Target, a MerR family transcriptional regulator from Actinomycetes: MAWSTREIAELAGTSVRAVRHYHEVGLLAEPERGSNGYKRYGVAHLLRLLRVKRLTDLGLSLSQIAEMGDDDEHPHEALRTLDAELAETIERLQQARVELASILRQGTPTDLPAELELTSATVETDMTEADRSFMVVLTRVLGPEGLQAHADLLRDGLANPVYAAFENLPEDADDETCQDLAERLAPYVRAMFADHPGLRTASADAPRGTRFANNTMNTAIRDLYNAGQVKVLGLMGPLLKASPPDKPATDPAPAETPRPESQEPVA

Starting design, a 70-residue minibinder: SMTFDEAFDKGEEAGMSPEELADYMFDFAYDRFKKEAEENGEPTDERAFGIWLSEPEEVPSYLYYMLLHL

Computed backbone of the complex, before any changes:
Amino acid sequence: MAWSTREIAELAGTSVRAVRHYHEVGLLAEPERGSNGYKRYGVAHLLRLLRVKRLTDLGLSLSQIAEMGDDDEHPHEALRTLDAELAETIERLQQARVELASILRQGTPTDLPAELELTSATVETDMTEADRSFMVVLTRVLGPEGLQAHADLLRDGLANPVYAAFENLPEDADDETCQDLAERLAPYVRAMFADHPGLRTASADAPRGTRFANNTMNTAIRDLYNAGQVKVLGLMGPLLKASPPDKPATDPAPAETPRPESQEPVA
Amino acid sequence: SMTFDEAFDKGEEAGMSPEELADYMFDFAYDRFKKEAEENGEPTDERAFGIWLSEPEEVPSYLYYMLLHL
Repeated sequence: MAWSTREIAELAGTSVRAVRHYHEVGLLAEPERGSNGYKRYGVAHLLRLLRVKRLTDLGLSLSQIAEMGDDDEHPHEALRTLDAELAETIERLQQARVELASILRQGTPTDLPAELELTSATVETDMTEADRSFMVVLTRVLGPEGLQAHADLLRDGLANPVYAAFENLPEDADDETCQDLAERLAPYVRAMFADHPGLRTASADAPRGTRFANNTMNTAIRDLYNAGQVKVLGLMGPLLKASPPDKPATDPAPAETPRPESQEPVA
Repeated sequence: SMTFDEAFDKGEEAGMSPEELADYMFDFAYDRFKKEAEENGEPTDERAFGIWLSEPEEVPSYLYYMLLHL
């Protein structure tokens, strides 16, 4: 027994109008007619309608489906193309959500430019607002090498557990507290300079000159960080200048185990 | 005596590398600090110098950032 146009549309979960349209665009073969002259649709027509419906539900156009021909001739190429387009769209949408989360956390649009090597979403969520603002300032005054050195420092320094002590330092921390923190940070900062030697000369390739870059960065540091934090950074200067003992002469007691690297602004 | 700006310019005119200039300016600033601290009867050790570096009116802004790179 065969189905009428109305019956097959109902079975396929579509309209009579859609069935007629599929005939017009060549997606459905013309059925035979019965002894009474009415169209006779069979199971083959039903399976074809269901396949067309599944492909349109995946986002293929009727033109694309028509070009595929029989079931297996071209489905893989068209489906792979659609999958790739969906993957690109998902990636764009995911990146938009990362950017939106950054805006919502800061309350302002992000100003970090594309020329800064992007950190992963997890590293971006670990940055403090002060660190992010300082990186924006760096993009305006440093050359490409100096800028990349600071980006590398940030990426490596966010894992340093002593960084939390610096972030949480009260504005009114006394000199002893600041000195103690500077002494705890110094071995990690020294190790970071060894790993990232461009940090010592980060402003050397500054397009507007070393003095202007250093003035601008210092102003930003004093604006973005509290007085205790600025004091810790000042106390670091003499500590970093001093060389550790490296000669076989008189040997003092061994130093304590160093902590992981900190994320401090580096000049 | 020489100002910080004059010392910086002298180092640049002498062709110092950025690292050499930073070392030169560190020593210049430390000698300046020690002289001022001695005149005021104040400590001259490295801790006192680090605190002095952090004071906004004691050194030009460009030196504070530059000296953090040592």

The site was largely helical. Binder helix 1 met target Arg211, helix 2 faced Lys241, and helix 3 reached Asp175, Arg222 and Pro238. Helix 4 lay against a partly hydrophobic surface including target Met217, Ile221 and Leu233. All structures were modelled, and effects on binding were predicted by scoring them, not measured.

## Mutant 1: positions 8 and 49

Phenylalanine 8 to arginine with phenylalanine 49 to isoleucine was far inferior to the start by the score. The binder's rings had rested against target Arg211 and Pro238, respectively, and the mutant could not be placed reliably. Charge repulsion from Arg211 may have contributed, but neither mutation was tested alone.

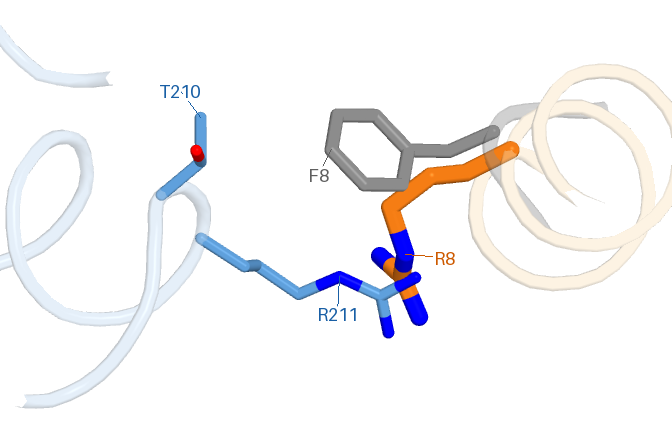
Phenylalanine 8 to arginine, overlaid on the earlier pose, with the old side chain gray, the new one orange, and target Thr210 and Arg211 blue. Throughout, dashed lines are the polar contacts of just the one model drawn; the discussion ignores those that don't recur across predictions.

## Mutant 2: positions 65 and 69

Tyrosine 65 to histidine with histidine 69 to threonine scored level with the start. Binder position 65 kept target Met217 but lost its other contacts, including a hydrogen bond to His150. Thr69 lacked the histidine's hydrogen bonds to the target backbone at Leu199 and Ala267. These bonds appeared dispensable here.

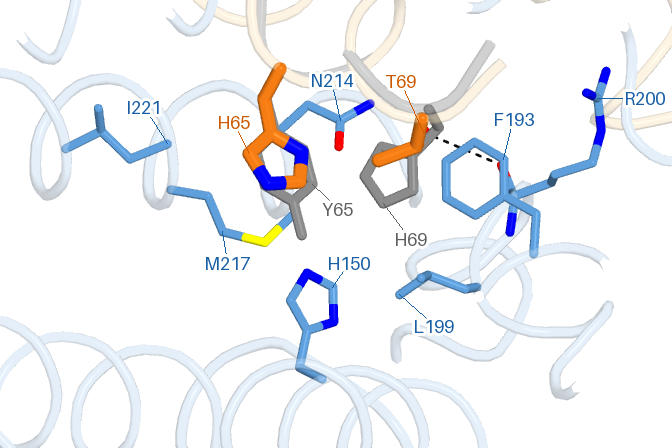
Tyrosine 65 to histidine and histidine 69 to threonine, with target His150, Leu199 and Met217.

## Mutant 3: positions 23 and 69

Aspartate 23 to glutamate with histidine 69 to threonine left the score essentially unchanged. The longer acid preserved the salt bridge to target Lys241, although binder Asp27 lost its own. The Thr69 backbone hydrogen-bonded to target Arg200.

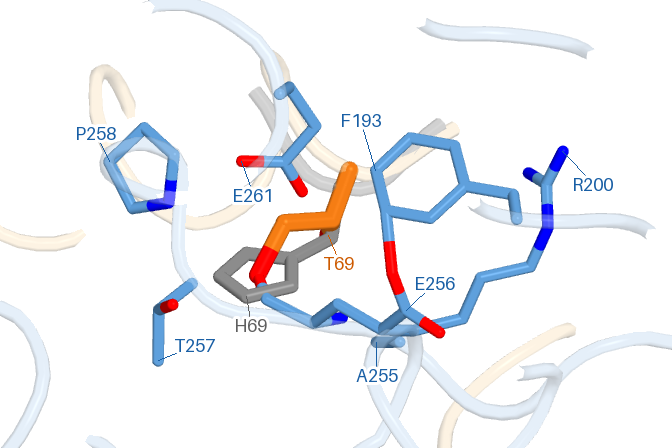
Histidine 69 to threonine, with target Phe193 and Arg200.

## Mutant 4: position 69

Histidine 69 to asparagine was comparable to the start. The binder shifted, and Asn69 only grazed target Phe193, Leu199 and Arg200, again suggesting that the original hydrogen bonds added little.

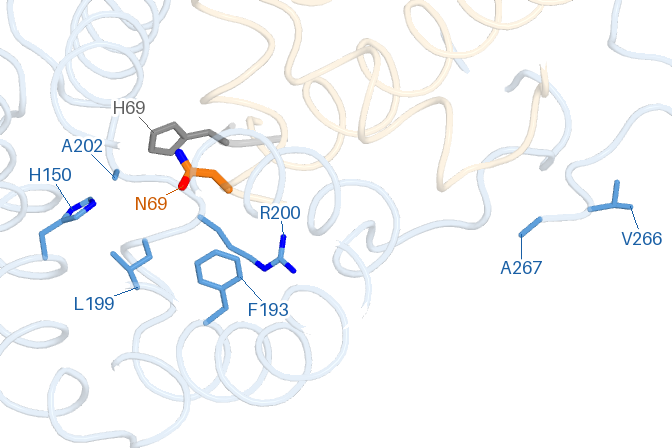
Histidine 69 to asparagine, with target Phe193, Leu199 and Arg200.

## Mutant 5: position 49

By the score, phenylalanine 49 to aspartate was far inferior to the start. No dependable complex emerged. The ring had covered target Pro238, and a small charged side chain probably suited that nonpolar surface poorly. Both mutants lacking Phe49 had fared badly, consistent with a role for the ring in the interface or the binder's fold.

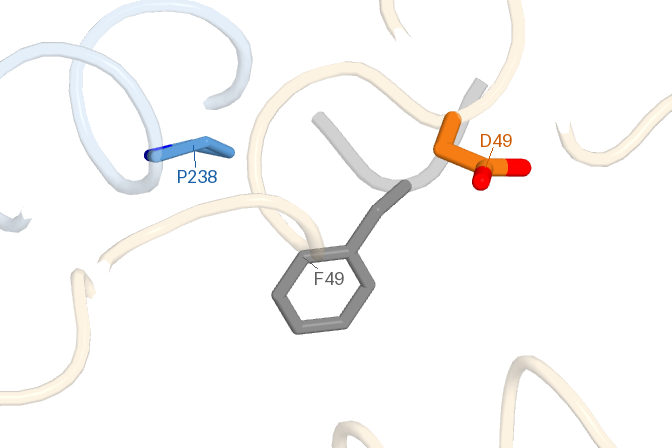
Phenylalanine 49 to aspartate, overlaid on the earlier pose beside target Pro238.

## Mutant 6: positions 18 and 51

Proline 18 to serine with isoleucine 51 to arginine proved inferior to the start. Binder Ser18 still touched target Thr201, but Arg51 largely lost the isoleucine's contact with Asp175 and Leu235, and binder Ser61 lost a hydrogen bond to Asn218. Poorer hydrophobic contact was a plausible cause, though the mutations were not separated.

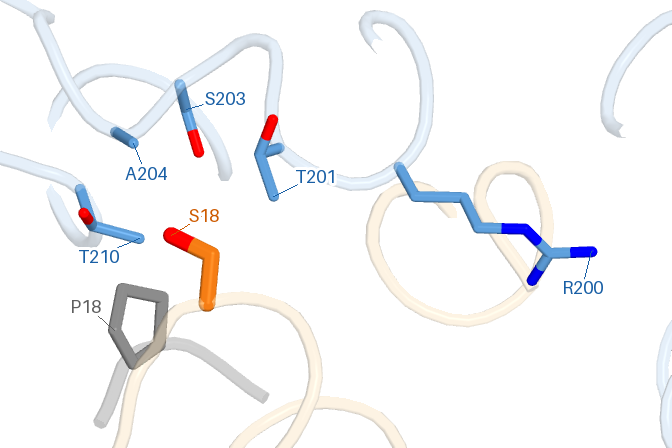
Proline 18 to serine, with target Arg200 and Thr201.

## Mutant 7: position 69

Histidine 69 to arginine scored about the same as the start, which remained the running best. In a shifted pose, Arg69 only brushed target Phe193 and Arg200, while binder Ser61 gained a hydrogen bond to Asn215.

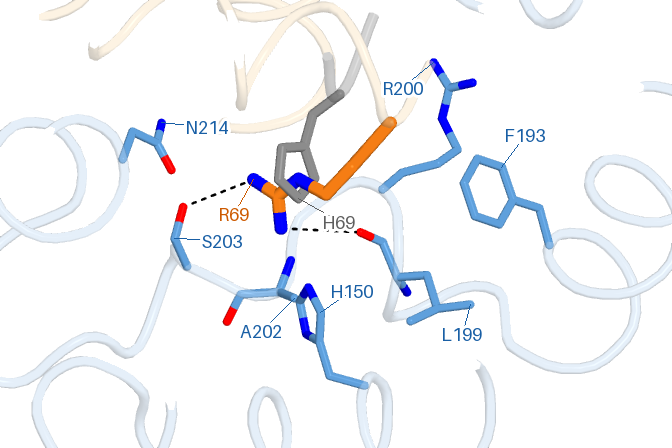
Histidine 69 to arginine, with target Phe193 and Arg200.

## Mutant 8: position 68

Leucine 68 to methionine was far superior by the score and became the running best. Met68 retained target Leu233 and exchanged Ala267 for Gly234. Binder Leu70 also reached Leu233, and Ser61 hydrogen-bonded to target Asn215, although Phe49 left Pro238. The flexible, unbranched methionine may have fitted more closely against the helix surface that glycine leaves open.

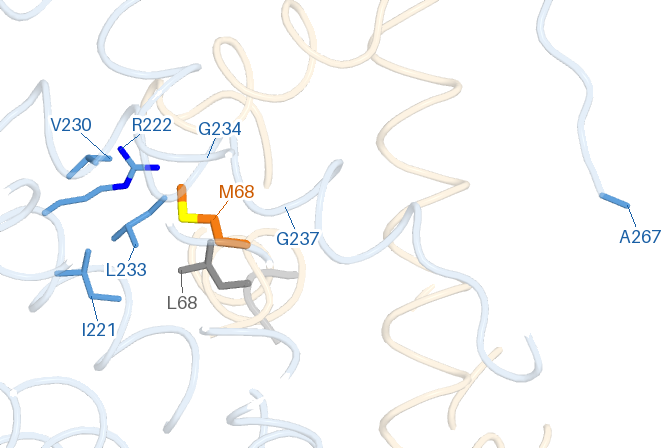
Leucine 68 to methionine, with target Leu233 and Gly234.

## Mutant 9: positions 9 and 51

Aspartate 9 to leucine with isoleucine 51 to tryptophan was inferior to the Met68 design. Leu9 forfeited the salt bridge to target Arg211, which binder Asp5 took up. Trp51 added target Cys178 and Lys231 to its neighbours, but the binder moved and its Ser61 lost hydrogen bonds to Asn215 and Asn218. Either the lost charge or the added bulk could have been responsible.

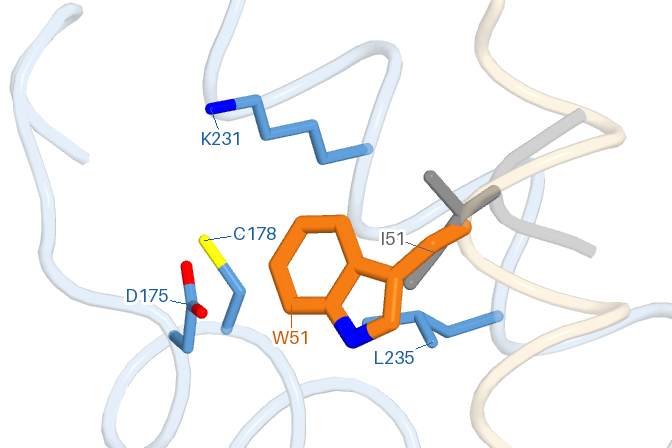
Isoleucine 51 to tryptophan, with target Asp175, Cys178, Lys231 and Leu235.

## Mutant 10: positions 54 and 68

Serine 54 to alanine with methionine 68 back to leucine was superior to the Met68 design and replaced it as the running best. Ala54 kept the serine's backbone hydrogen bond to target Arg222 and its contacts with Val230 and Lys231. The binder repositioned, leaving Leu68 loosely near target His150, Phe193 and Leu199, and bringing Glu19 into a salt bridge with Arg200. Removing a hydroxyl beside nonpolar Val230 may have favored this arrangement.

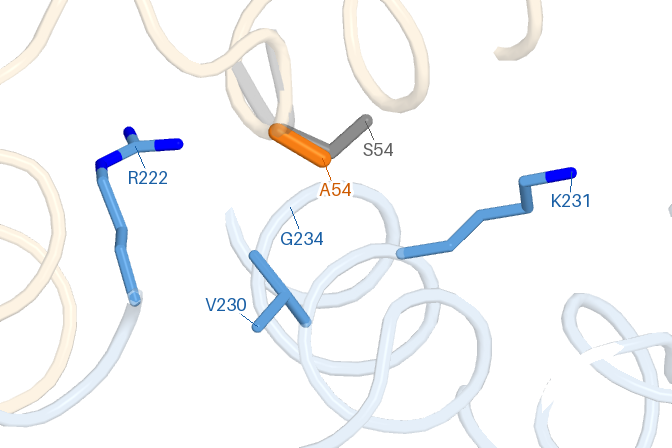
Serine 54 to alanine, with target Arg222, Val230 and Lys231.

## Mutant 11: positions 60 and 69

Proline 60 to serine with histidine 69 to asparagine roughly tied with the Ala54 design and was not retained. Ser60 hydrogen-bonded to target Arg222, whereas proline had lacked a steady partner. Asn69 replaced the histidine's contact against target Arg200 with a backbone hydrogen bond.

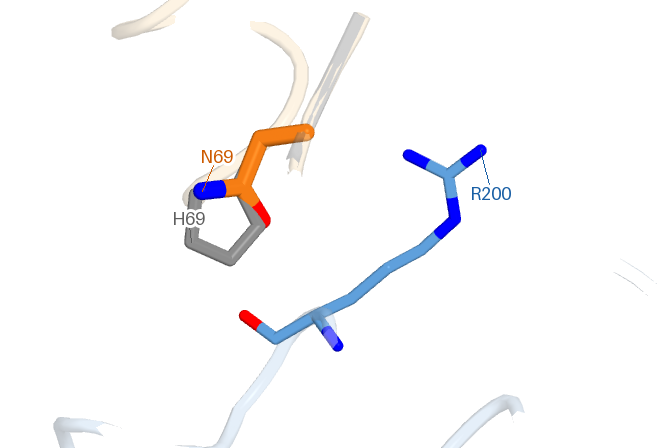
Histidine 69 to asparagine beside target Arg200, with the old binder overlaid on the new pose.

## Mutant 12: positions 13 and 60

Glutamate 13 to lysine with proline 60 to serine was neither superior nor inferior to the running best. Position 13 had no consistent target contact with either charge. Ser60 again bonded to target Arg222, but binder Leu53 lost its backbone bond there, perhaps cancelling any gain.

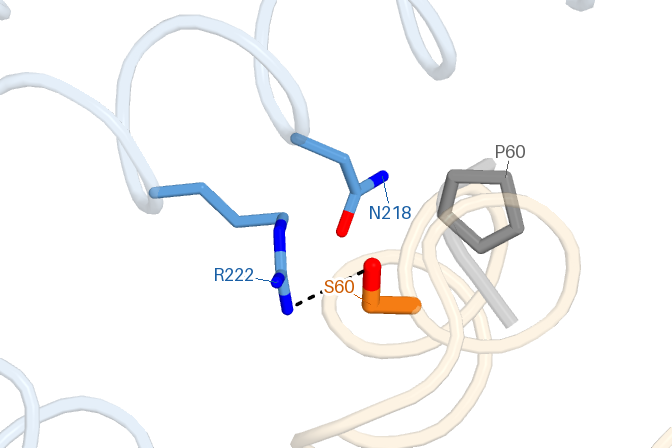
Proline 60 to serine, with target Asn218 and Arg222.

## Mutant 13: positions 53 and 59

Leucine 53 to glutamate with valine 59 to methionine scored as far inferior to the running best. The Leu53 backbone had bonded to target Arg222, with Val59 at that residue's edge, whereas the mutant's placement was uncertain. A charge replacing leucine might have disturbed helix 3, but the contacts did not identify a cause.

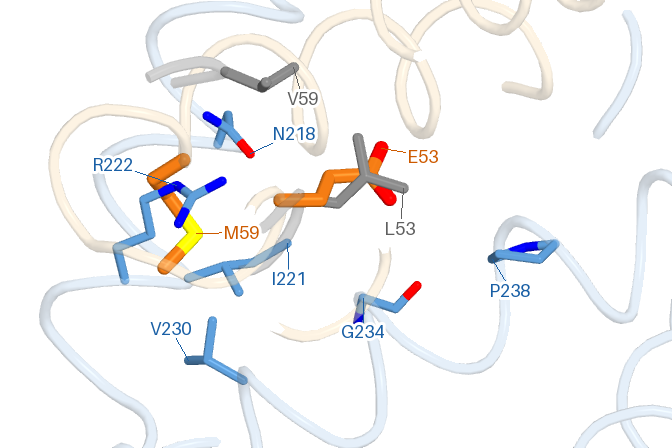
Leucine 53 to glutamate and valine 59 to methionine, overlaid on the earlier pose near target Ile221 and Arg222.

## Mutant 14: position 69

Histidine 69 to asparagine, now alone on the Ala54 design, was far inferior by the score. Contact with target Arg200 became marginal, the binder shifted, and its Glu55 lost a backbone bond to Arg222. The same mutation had been neutral in mutants 4 and 11, so its effect depended on context. In the latter, Ser60 may have compensated by holding Arg222.

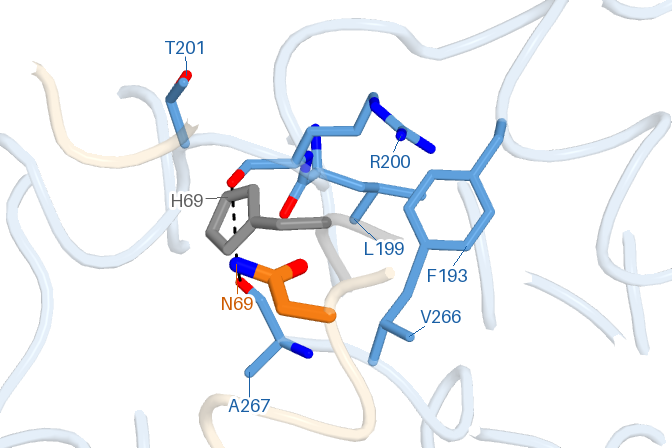
Histidine 69 to asparagine, with target Phe193, Leu199 and Arg200.

## Mutant 15: position 56

Proline 56 to methionine was inferior to the running best. Both residues merely skimmed target Arg222, but neighbouring binder Glu55 lost its backbone bond to it. Proline's rigidity probably helped to orient this loop.

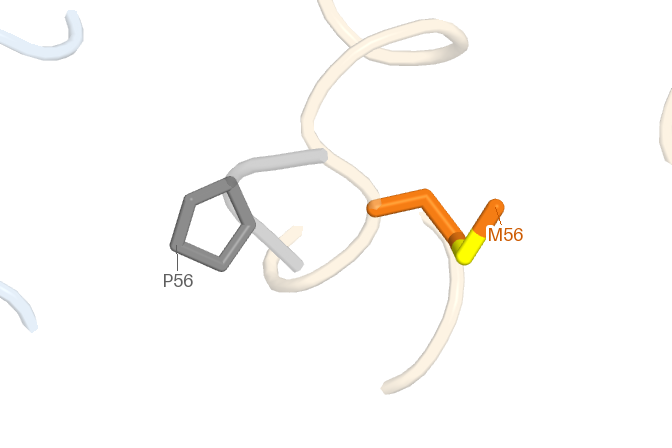
Proline 56 to methionine, with the old binder overlaid on the new pose.

## Mutant 16: position 23

Aspartate 23 to serine made no appreciable difference to the score and was not kept. The salt bridge to target Lys241 disappeared, but binder Asp27 still paired with that lysine and may have sufficed.

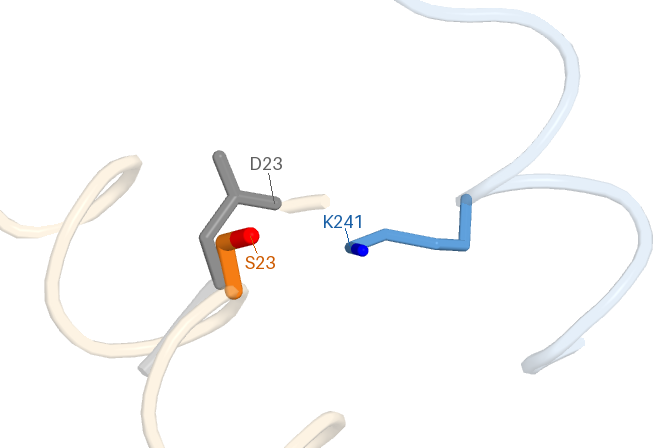
Aspartate 23 to serine, with target Lys241.

## Overall best and target preferences

Mutant 10 was the overall best: SMTFDEAFDKGEEAGMSPEELADYMFDFAYDRFKKEAEENGEPTDERAFGIWLAEPEEVPSYLYYMLLHL

It was far superior to the start by the score. Because position 68 had reverted, serine 54 to alanine alone accounted for that predicted gain.

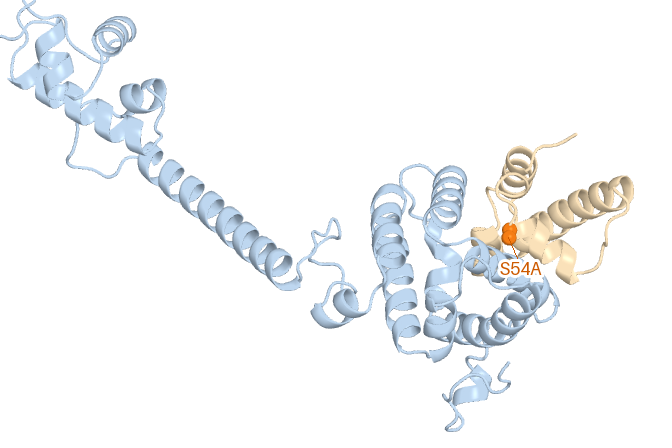
The final complex, with the target pale blue, the binder pale orange and the serine 54 to alanine mutation as orange spheres.

The predictions favored a small nonpolar alanine at binder position 54, against target Val230 and Lys231, with the backbone of residues 53 to 55 bonded to Arg222 and proline kept at 56. Hydrophobic binder residues carried much of the remaining interface: Phe26 on Pro238, Ile51 on Leu235, Leu63 and Leu67 on Leu233, and Tyr64 among Phe134, Met217 and Ile221. Methionine at 68 helped alongside Ser54 but was untested with Ala54. Complementary charges completed the interface, with binder Asp9, Glu19, Asp27 and Arg47 meeting target Arg211, Arg200, Lys241 and Glu176, respectively.

The predictions disfavored aspartate in place of Phe49, methionine at 56 and, in the final design, asparagine alone in place of His69. Arginine at 8, arginine or tryptophan at 51 and glutamate at 53 also looked best avoided, although each was tested only with a second mutation.